The site on this bacterial J domain-containing protein posed a mixed chemical problem. Its largely helical surface interleaves acidic and basic side chains with a few nonpolar and aromatic ones, so a binder had to cover the greasy spots without leaving nearby charges unpaired. The binder was an antibody Fv.

Target: MNHINRCYEILGLQPGVTLEQVKQAYRDLTMVWHPDRFSHNPRLQEKAQEELKKINEAYEVLKSSTFSASANTHSSSSASSTDERSDSQKTRQSNSY

Starting Fv: VH: QVQLLQGGAGLLKPSETLSLTCAVYGGSVSSYLLSWIRQPPGKGLEWIGEIYPFVSPDYNPSLESRISISVDTSKNQVFLRVRFVTAADTAVYFCSGQNVTRSSIYALDIWGQGTMVTVSS VL: DIVMTQSPLSLPVTPGEPASISCRSSQSLLNSNGNNLLVWYLQKPGQAPHLLIYLASNRASGVPGRFSGSGSGTDFTLKISRVEVEDVGVYYCMQLYGISLTFGQGTKLEIK

The two are predicted to dock like this:
Amino acid sequence: MNHINRCYEILGLQPGVTLEQVKQAYRDLTMVWHPDRFSHNPRLQEKAQEELKKINEAYEVLKSSTFSASANTHSSSSASSTDERSDSQKTRQSNSY
Amino acid sequence: QVQLLQGGAGLLKPSETLSLTCAVYGGSVSSYLLSWIRQPPGKGLEWIGEIYPFVSPDYNPSLESRISISVDTSKNQVFLRVRFVTAADTAVYFCSGQNVTRSSIYALDIWGQGTMVTVSS
Amino acid sequence: DIVMTQSPLSLPVTPGEPASISCRSSQSLLNSNGNNLLVWYLQKPGQAPHLLIYLASNRASGVPGRFSGSGSGTDFTLKISRVEVEDVGVYYCMQLYGISLTFGQGTKLEIK
Repeated sequence: MNHINRCYEILGLQPGVTLEQVKQAYRDLTMVWHPDRFSHNPRLQEKAQEELKKINEAYEVLKSSTFSASANTHSSSSASSTDERSDSQKTRQSNSY
Repeated sequence: QVQLLQGGAGLLKPSETLSLTCAVYGGSVSSYLLSWIRQPPGKGLEWIGEIYPFVSPDYNPSLESRISISVDTSKNQVFLRVRFVTAADTAVYFCSGQNVTRSSIYALDIWGQGTMVTVSS
Repeated sequence: DIVMTQSPLSLPVTPGEPASISCRSSQSLLNSNGNNLLVWYLQKPGQAPHLLIYLASNRASGVPGRFSGSGSGTDFTLKISRVEVEDVGVYYCMQLYGISLTFGQGTKLEIK
């Protein structure tokens, strides 16, 4: 929970917003913090690279945890075994994520 | 001026793997959220997926099981693979990108010229 | 996925006359910043699509002033005030609101 909440905070979001809003925020922040926008200032460029890394990691975490918490989470890449959880969709929560 | 240059095989047999490349010239692959889009002959545009360096791709859910997109920043290239192709995969394939260093444009604003891929029946 | 529906799908016009293309989305494209995440493209025969309008109403660089975009939420319109022969092609709307990007079916503009 604290790690998830920090990921929302990094993206400037409240916890529980839709995955669509998460992606939009991610897209906006990659434009704000792109290191090439700071090529005139090496210190700011280094900070921008660090911020972009945090933004990328936060998006990755929220993509995974939102899918895990949703009935739409199908574990398409993480469940490659044929017999892993026969009830992998037991919670079928509706989520338009 | 930045250009997207596409490469890869254009004629395949059923069950083969489609492999396409998109190279960025005059700029960096890191400056773009890059997408693959396809267009069957005489039909509309279908988004396949998008990638940014160091983040897993986002895929069109209807295609996801056979598709992989990857990026190699050292080669300044993005790749598309489509496994187990059929005649339904015959299309022109485009790479396209949203420039993330330009704050005012929220669009796929640069396009490759496309690669025609034909899967024999 | 957000479904994008264009009308008409075929649009024959006489040069010099206006043209109008509708695009409707299955959900609002208005984001929290007040921007409509909708784009218009023109694909001329044998070419890749090229950007006409972004954020529903902003003309891209080099696009003639006869093109304008309008609308908000779920309903959007592309207008050409006076069609020229060079405007022939297929027009697509596309949304960037969702995780998946989706296109309308296309509107083929032809000279009568």

All structures and binding outcomes here were predicted from computer models, and none was measured. Numbering runs sequentially along each chain, not by an antibody scheme. Binder residues carry a VH or VL label, and unlabelled residues are the target's. Each candidate was built on the baseline, the best design up to that point, and compared with it.

## Candidate 1: VH S56G and VL L101A

VH S56G/VL L101A, in CDR-H2 and CDR-L3, was predicted to disfavor binding. VH S56 had hydrogen-bonded to E60 and K63 through both side chain and backbone, while VL L101 only grazed R27. The candidate had no reliable pose. Losing the serine hydroxyl was a plausible cause, but the two mutations were not tested separately.

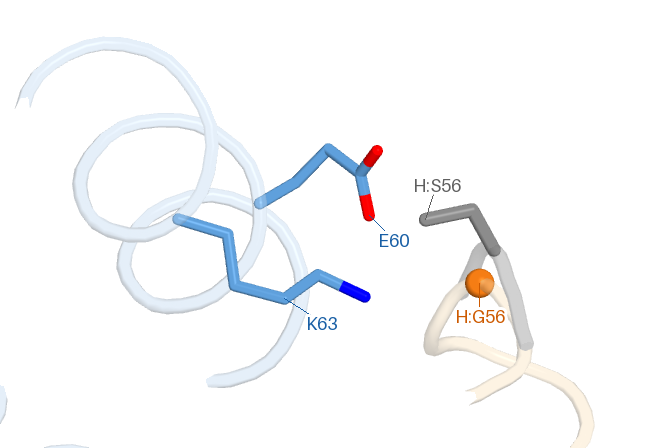
VH S56G laid onto the baseline pose near E60 and K63, with the old side chain gray, the new one orange and target residues blue. Here and below, any dashes link polar atoms that lie close in one sampled model; the text follows the consensus of the predictions, so the two can differ.

## Candidate 2: VL S32R

Predicted binding after VL S32R was weaker. This CDR-L1 serine had made no consistent contact with the target, and the arginine version could not be placed with confidence, so the contacts offered no explanation. The starting design remained the baseline.

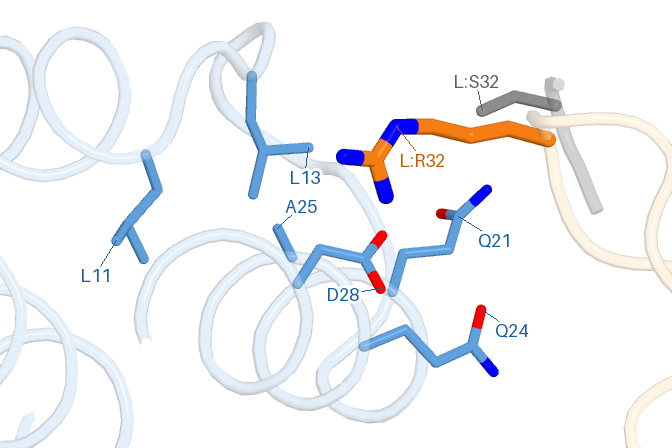
VL S32R with L13, Q21, Q24, A25 and D28 among the surrounding target residues.

## Candidate 3: VH Q98L

In the models, VH Q98L appeared to boost binding, and it was kept. Both side chains at this CDR-H3 position only brushed R27 and M31, and VH E50 actually lost its salt bridge to R27. Leucine may have been easier to bury beside methionine and the arginine's aliphatic stem, though the contacts did not show why it helped.

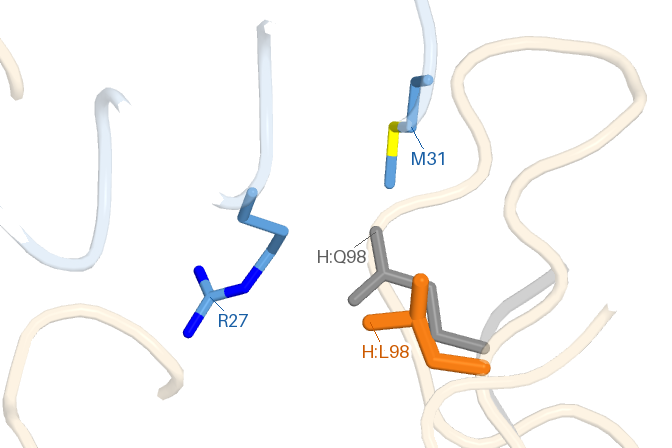
VH Q98L beside R27 and M31.

## Candidate 4: VH F54Y

With VH F54Y, predicted affinity rose, giving a new baseline. The CDR-H2 phenylalanine had scarcely reached N56. Tyrosine, which adds a hydroxyl to the same ring, hydrogen-bonded to the side chain and backbone of N95 and packed against N95 and S96. Those bonds may explain the gain, but they involved the target's serine-rich, probably flexible tail and deserve caution.

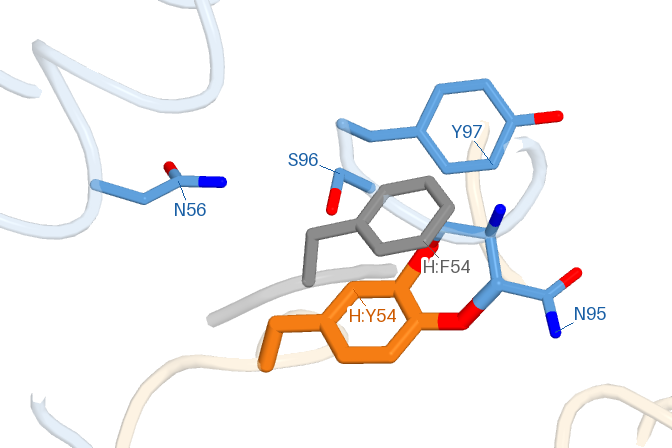
VH F54Y with target residues N56, N95, S96 and Y97.

## Candidate 5: VL S32R

Set against the updated baseline, VL S32R was predicted to be inferior. Where serine had no regular partner, arginine lightly touched V17 and Q21, neither of which could pair with its charge. VH V100 also lost its packing on H34, so the mutation seemed to disturb the fit for little return.

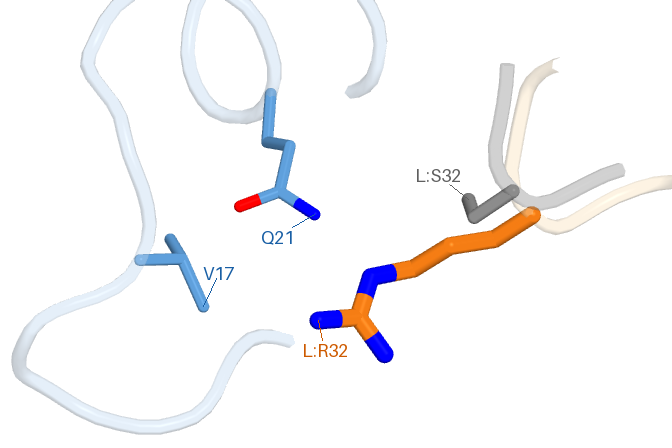
VL S32R near V17 and Q21.

## Candidate 6: VL N33F

VL N33F, in CDR-L1, strongly disfavored binding in the models. The asparagine had sat at the edge of contact with D28, and with phenylalanine no dependable pose emerged. A bulky nonpolar ring may have been a poor neighbor for that carboxylate, or may have distorted the loop.

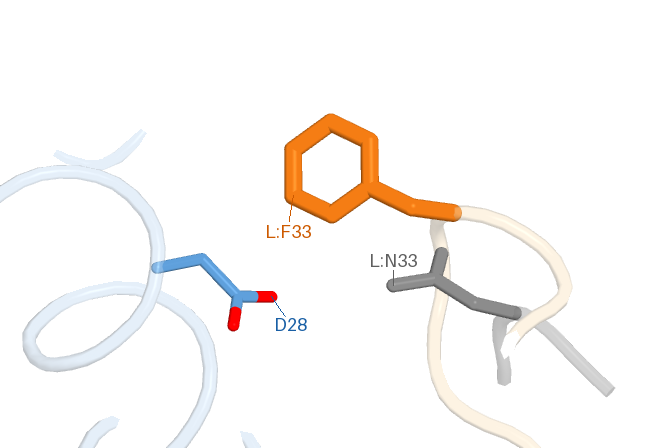
VL N33F next to D28.

## Candidate 7: VH S56T

Computed binding after VH S56T was weaker. Threonine preserved the side-chain and backbone hydrogen bonds to E60 and K63 and even added packing on E60, so no lost contact accounted for the result. Perhaps its extra methyl group strained the local geometry. Serine stayed.

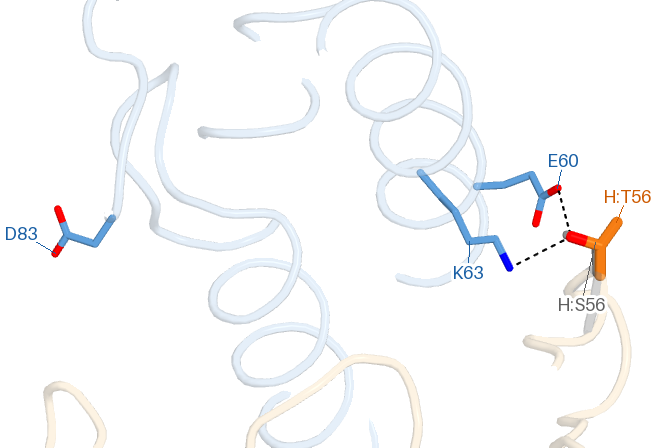
VH S56T with E60, K63 and D83.

## Candidate 8: VL L96Q/Y97L

VL L96Q/Y97L appeared to compromise predicted binding severely. In CDR-L3, the VL L96 backbone had hydrogen-bonded to R27, while VL Y97 lay against E20 and Q24 and made a backbone hydrogen bond to Q24. No trustworthy pose remained. Losing the broad aromatic ring or making the leucine position polar could each have contributed.

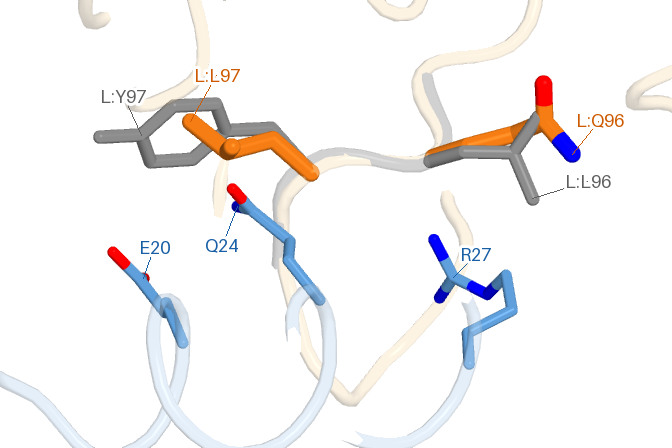
VL L96Q/Y97L laid onto the baseline pose near E20, Q24 and R27.

## Candidate 9: VH Y54T/V55M/S56N/Y106N

With VH Y54T/V55M/S56N/Y106N, predicted affinity fell sharply. The mutations altered the CDR-H2 residues that met the tail (VH Y54), N56 and Y59 (VH V55), and E60 and K63 (VH S56). They also removed the CDR-H3 tyrosine that packed on D28 and M31 and hydrogen-bonded to D28. The pose became uncertain, and no single mutation could be blamed.

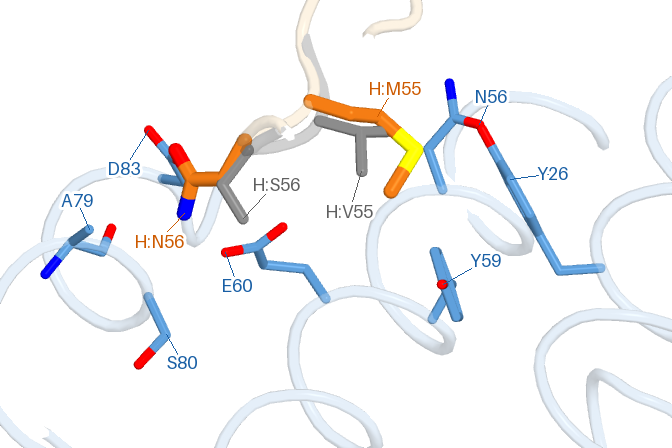
VH V55M and VH S56N laid onto the baseline pose, with target residues including Y26, N56, Y59 and E60.

## Candidate 10: VH L33M

VH L33M was modelled as superior to the baseline and replaced it. In CDR-H1, leucine had packed on R27 alone, whereas methionine reached Y26, R27 and T30. VH L98 now packed on R27 as well. The longer, flexible, unbranched side chain probably followed the helix surface more closely while keeping the contact nonpolar.

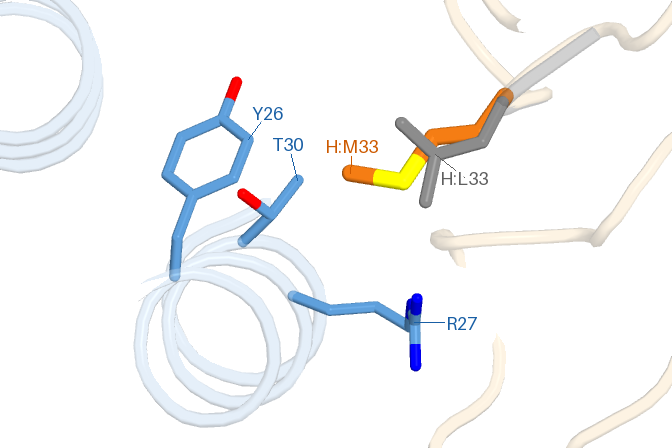
VH L33M against Y26, R27 and T30.

## Candidate 11: VH D58P

VH D58P, in CDR-H2, was predicted to disfavor binding heavily. The aspartate had formed salt bridges with both K23 and K63 and a hydrogen bond with Y59. Proline can supply none of these and also constrains the backbone, either of which might explain why the candidate had no credible pose.

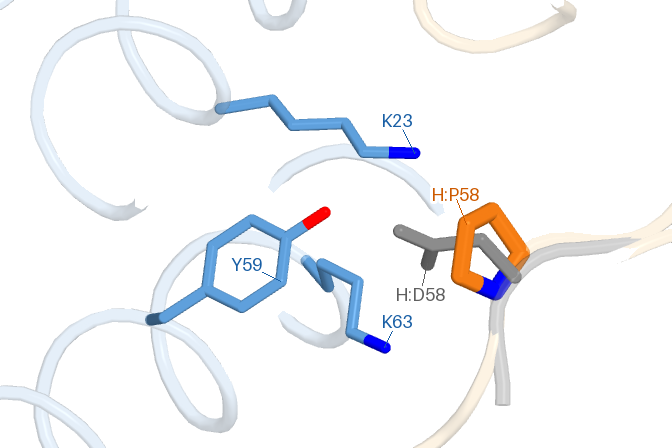
VH D58P laid onto the baseline pose near K23, Y59 and K63.

## Candidate 12: VL L96E

Predicted binding after VL L96E was much weaker. An acid near R27 might look attractive, but glutamate formed no salt bridge and only skimmed the arginine, losing the backbone hydrogen bond that leucine had made. VH L98 also stopped packing on R27, and a new hydrogen bond from VH S103 to R37 did not compensate. The leucine side chain may have been holding CDR-L3 in shape.

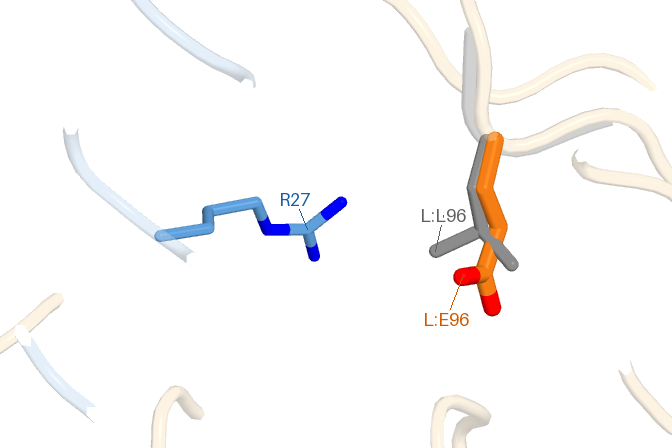
VL L96E beside R27.

## Candidate 13: VH L34W/S104G

VH L34W/S104G appeared to boost computed binding, and both mutations were carried forward. Neither leucine nor tryptophan at VH 34, in CDR-H1, engaged the target steadily, and VH 104, in CDR-H3, went from no stable contact to a faint one with M31. Better internal packing or a more accommodating loop was possible, but the contacts neither explained the gain nor singled out a mutation.

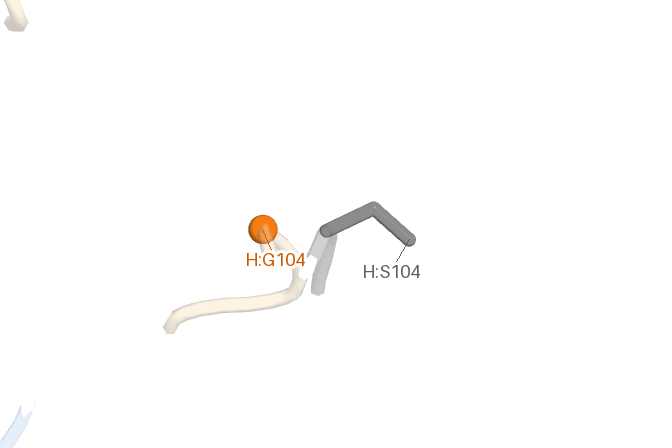
VH S104G with the old binder laid onto the new pose and no target residue close enough to draw.

## Candidate 14: VH T101V

With VH T101V, predicted affinity roughly matched the baseline, which was retained. The CDR-H3 threonine had packed on H34. The similarly sized valine packed on H34 and D36 and made a backbone hydrogen bond to R37, while VL Q27 gained a hydrogen bond to E20. The hydroxyl seemed dispensable, and the extra contacts brought no clear benefit.

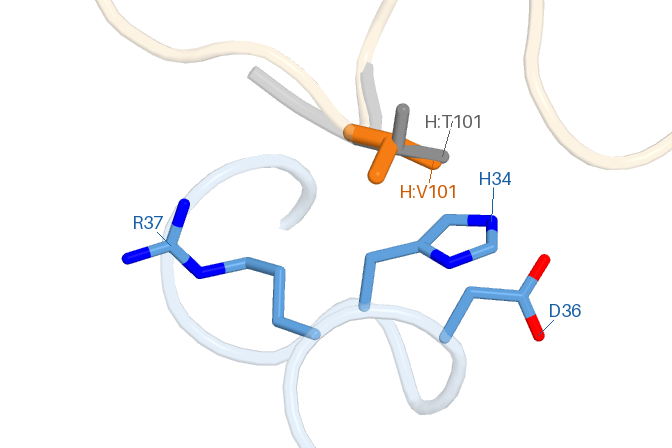
VH T101V with H34, D36 and R37.

## Candidate 15: VL L96D

Against the baseline, VL L96D was predicted to be far inferior. The leucine had been making its backbone hydrogen bond to R27, and aspartate left no well-defined pose. Together with the glutamate and glutamine candidates, this suggested that the position needed nonpolar bulk, although the glutamine had come with another mutation.

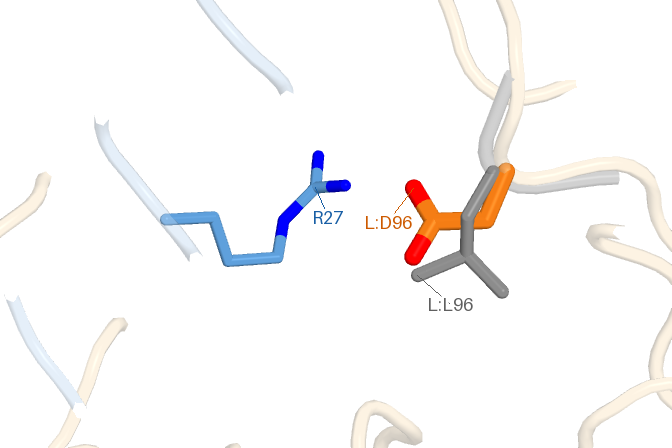
VL L96D laid onto the baseline pose near R27.

## Candidate 16: VH V55T

VH V55T, in CDR-H2, strongly disfavored modelled binding. Valine had packed on N56 and Y59, but threonine sat against Y26 and N56 in a shifted pose. VH Y52 lost its hydrogen bond to H34, while VH T101 gained a backbone bond to R37. Since the two side chains have nearly the same shape, the likely problem was a hydroxyl in a spot that preferred a methyl.

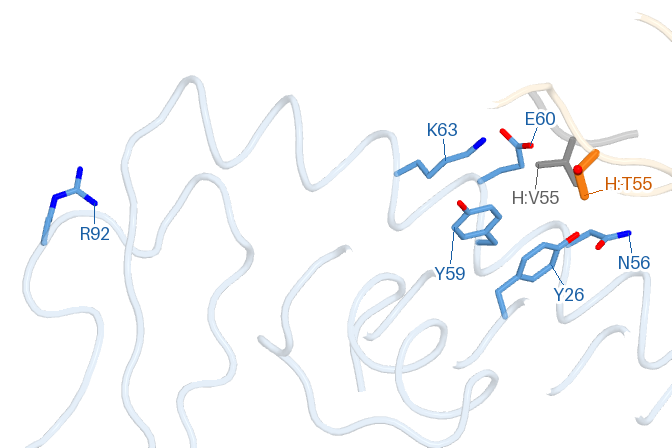
VH V55T with nearby target residues including Y26, N56, Y59 and E60.

## Candidate 17: VH P53S/T101V/S103D and VL S32R

Predicted binding after VH P53S/T101V/S103D with VL S32R was stronger, and all four mutations were kept. VH 53, in CDR-H2, had no steady contact before or after. VH 101 let go of H34, VH 103 lost its light touch on M31 and R37, and VL R32 merely grazed G12, L13 and A25.

The pose shifted, however. VH S31 gained a backbone hydrogen bond to H34, and VH Y32 packed on H34 and hydrogen-bonded to D36. Meanwhile VH S30 and VH Y52 lost their bonds to H34, and VH V55 left Y59. The benefit may have come from this reseating, but no one mutation could be credited. Alone on earlier baselines, VL S32R had been predicted to hurt and VH T101V to be neutral.

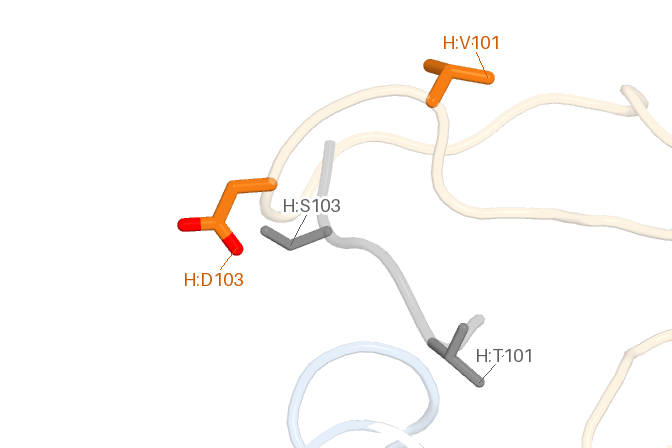
VH T101V and VH S103D with the old binder laid onto the new pose and no target residue close enough to draw.

## The resulting design

Candidate 17 was the best overall, with a confidently modelled interface and far better predicted binding than the start. It carried VH L33M/L34W/P53S/F54Y/Q98L/T101V/S103D/S104G and VL S32R.

Final Fv: VH: QVQLLQGGAGLLKPSETLSLTCAVYGGSVSSYMWSWIRQPPGKGLEWIGEIYSYVSPDYNPSLESRISISVDTSKNQVFLRVRFVTAADTAVYFCSGLNVVRDGIYALDIWGQGTMVTVSS VL: DIVMTQSPLSLPVTPGEPASISCRSSQSLLNRNGNNLLVWYLQKPGQAPHLLIYLASNRASGVPGRFSGSGSGTDFTLKISRVEVEDVGVYYCMQLYGISLTFGQGTKLEIK

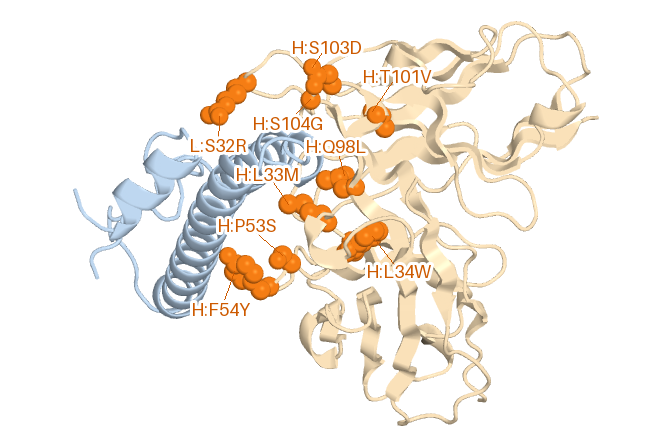
The whole final complex, with the target pale blue, the binder pale orange and side chains that differ from the start as orange spheres.

At the center of the site, the predictions favored nonpolar side chains: VH M33 across Y26, R27 and T30, and VH L98 on R27 and M31, with the ring of VH Y106 alongside, hydrogen-bonding to D28. The charged flank suited short polar groups, with VH D58 bridging K23 and K63, VH E50 pairing with K23, and VH S56 bonding to E60 and K63. Nearby, the models preferred nonpolar valine at VH 55 and tyrosine at VH 54, which ended up bonded to N56 instead of the tail. VH S31 and VH Y32 covered the H34 and D36 region.

CDR-L3 contributed backbone hydrogen bonds to R27 from VL L96 and VL G98, aromatic packing on E20 and Q24 from VL Y97, and aliphatic packing on L19 and K23 from VL I99.

The predictions argued against an acid at VL 96 despite the neighboring arginine, phenylalanine at VL 33, proline at VH 58, and threonine at either VH 55 or VH 56. Overall, they favored a binder that packed closely around R27, paired the lysines with carboxylates and preserved the backbone hydrogen bonds of CDR-H2 and CDR-L3.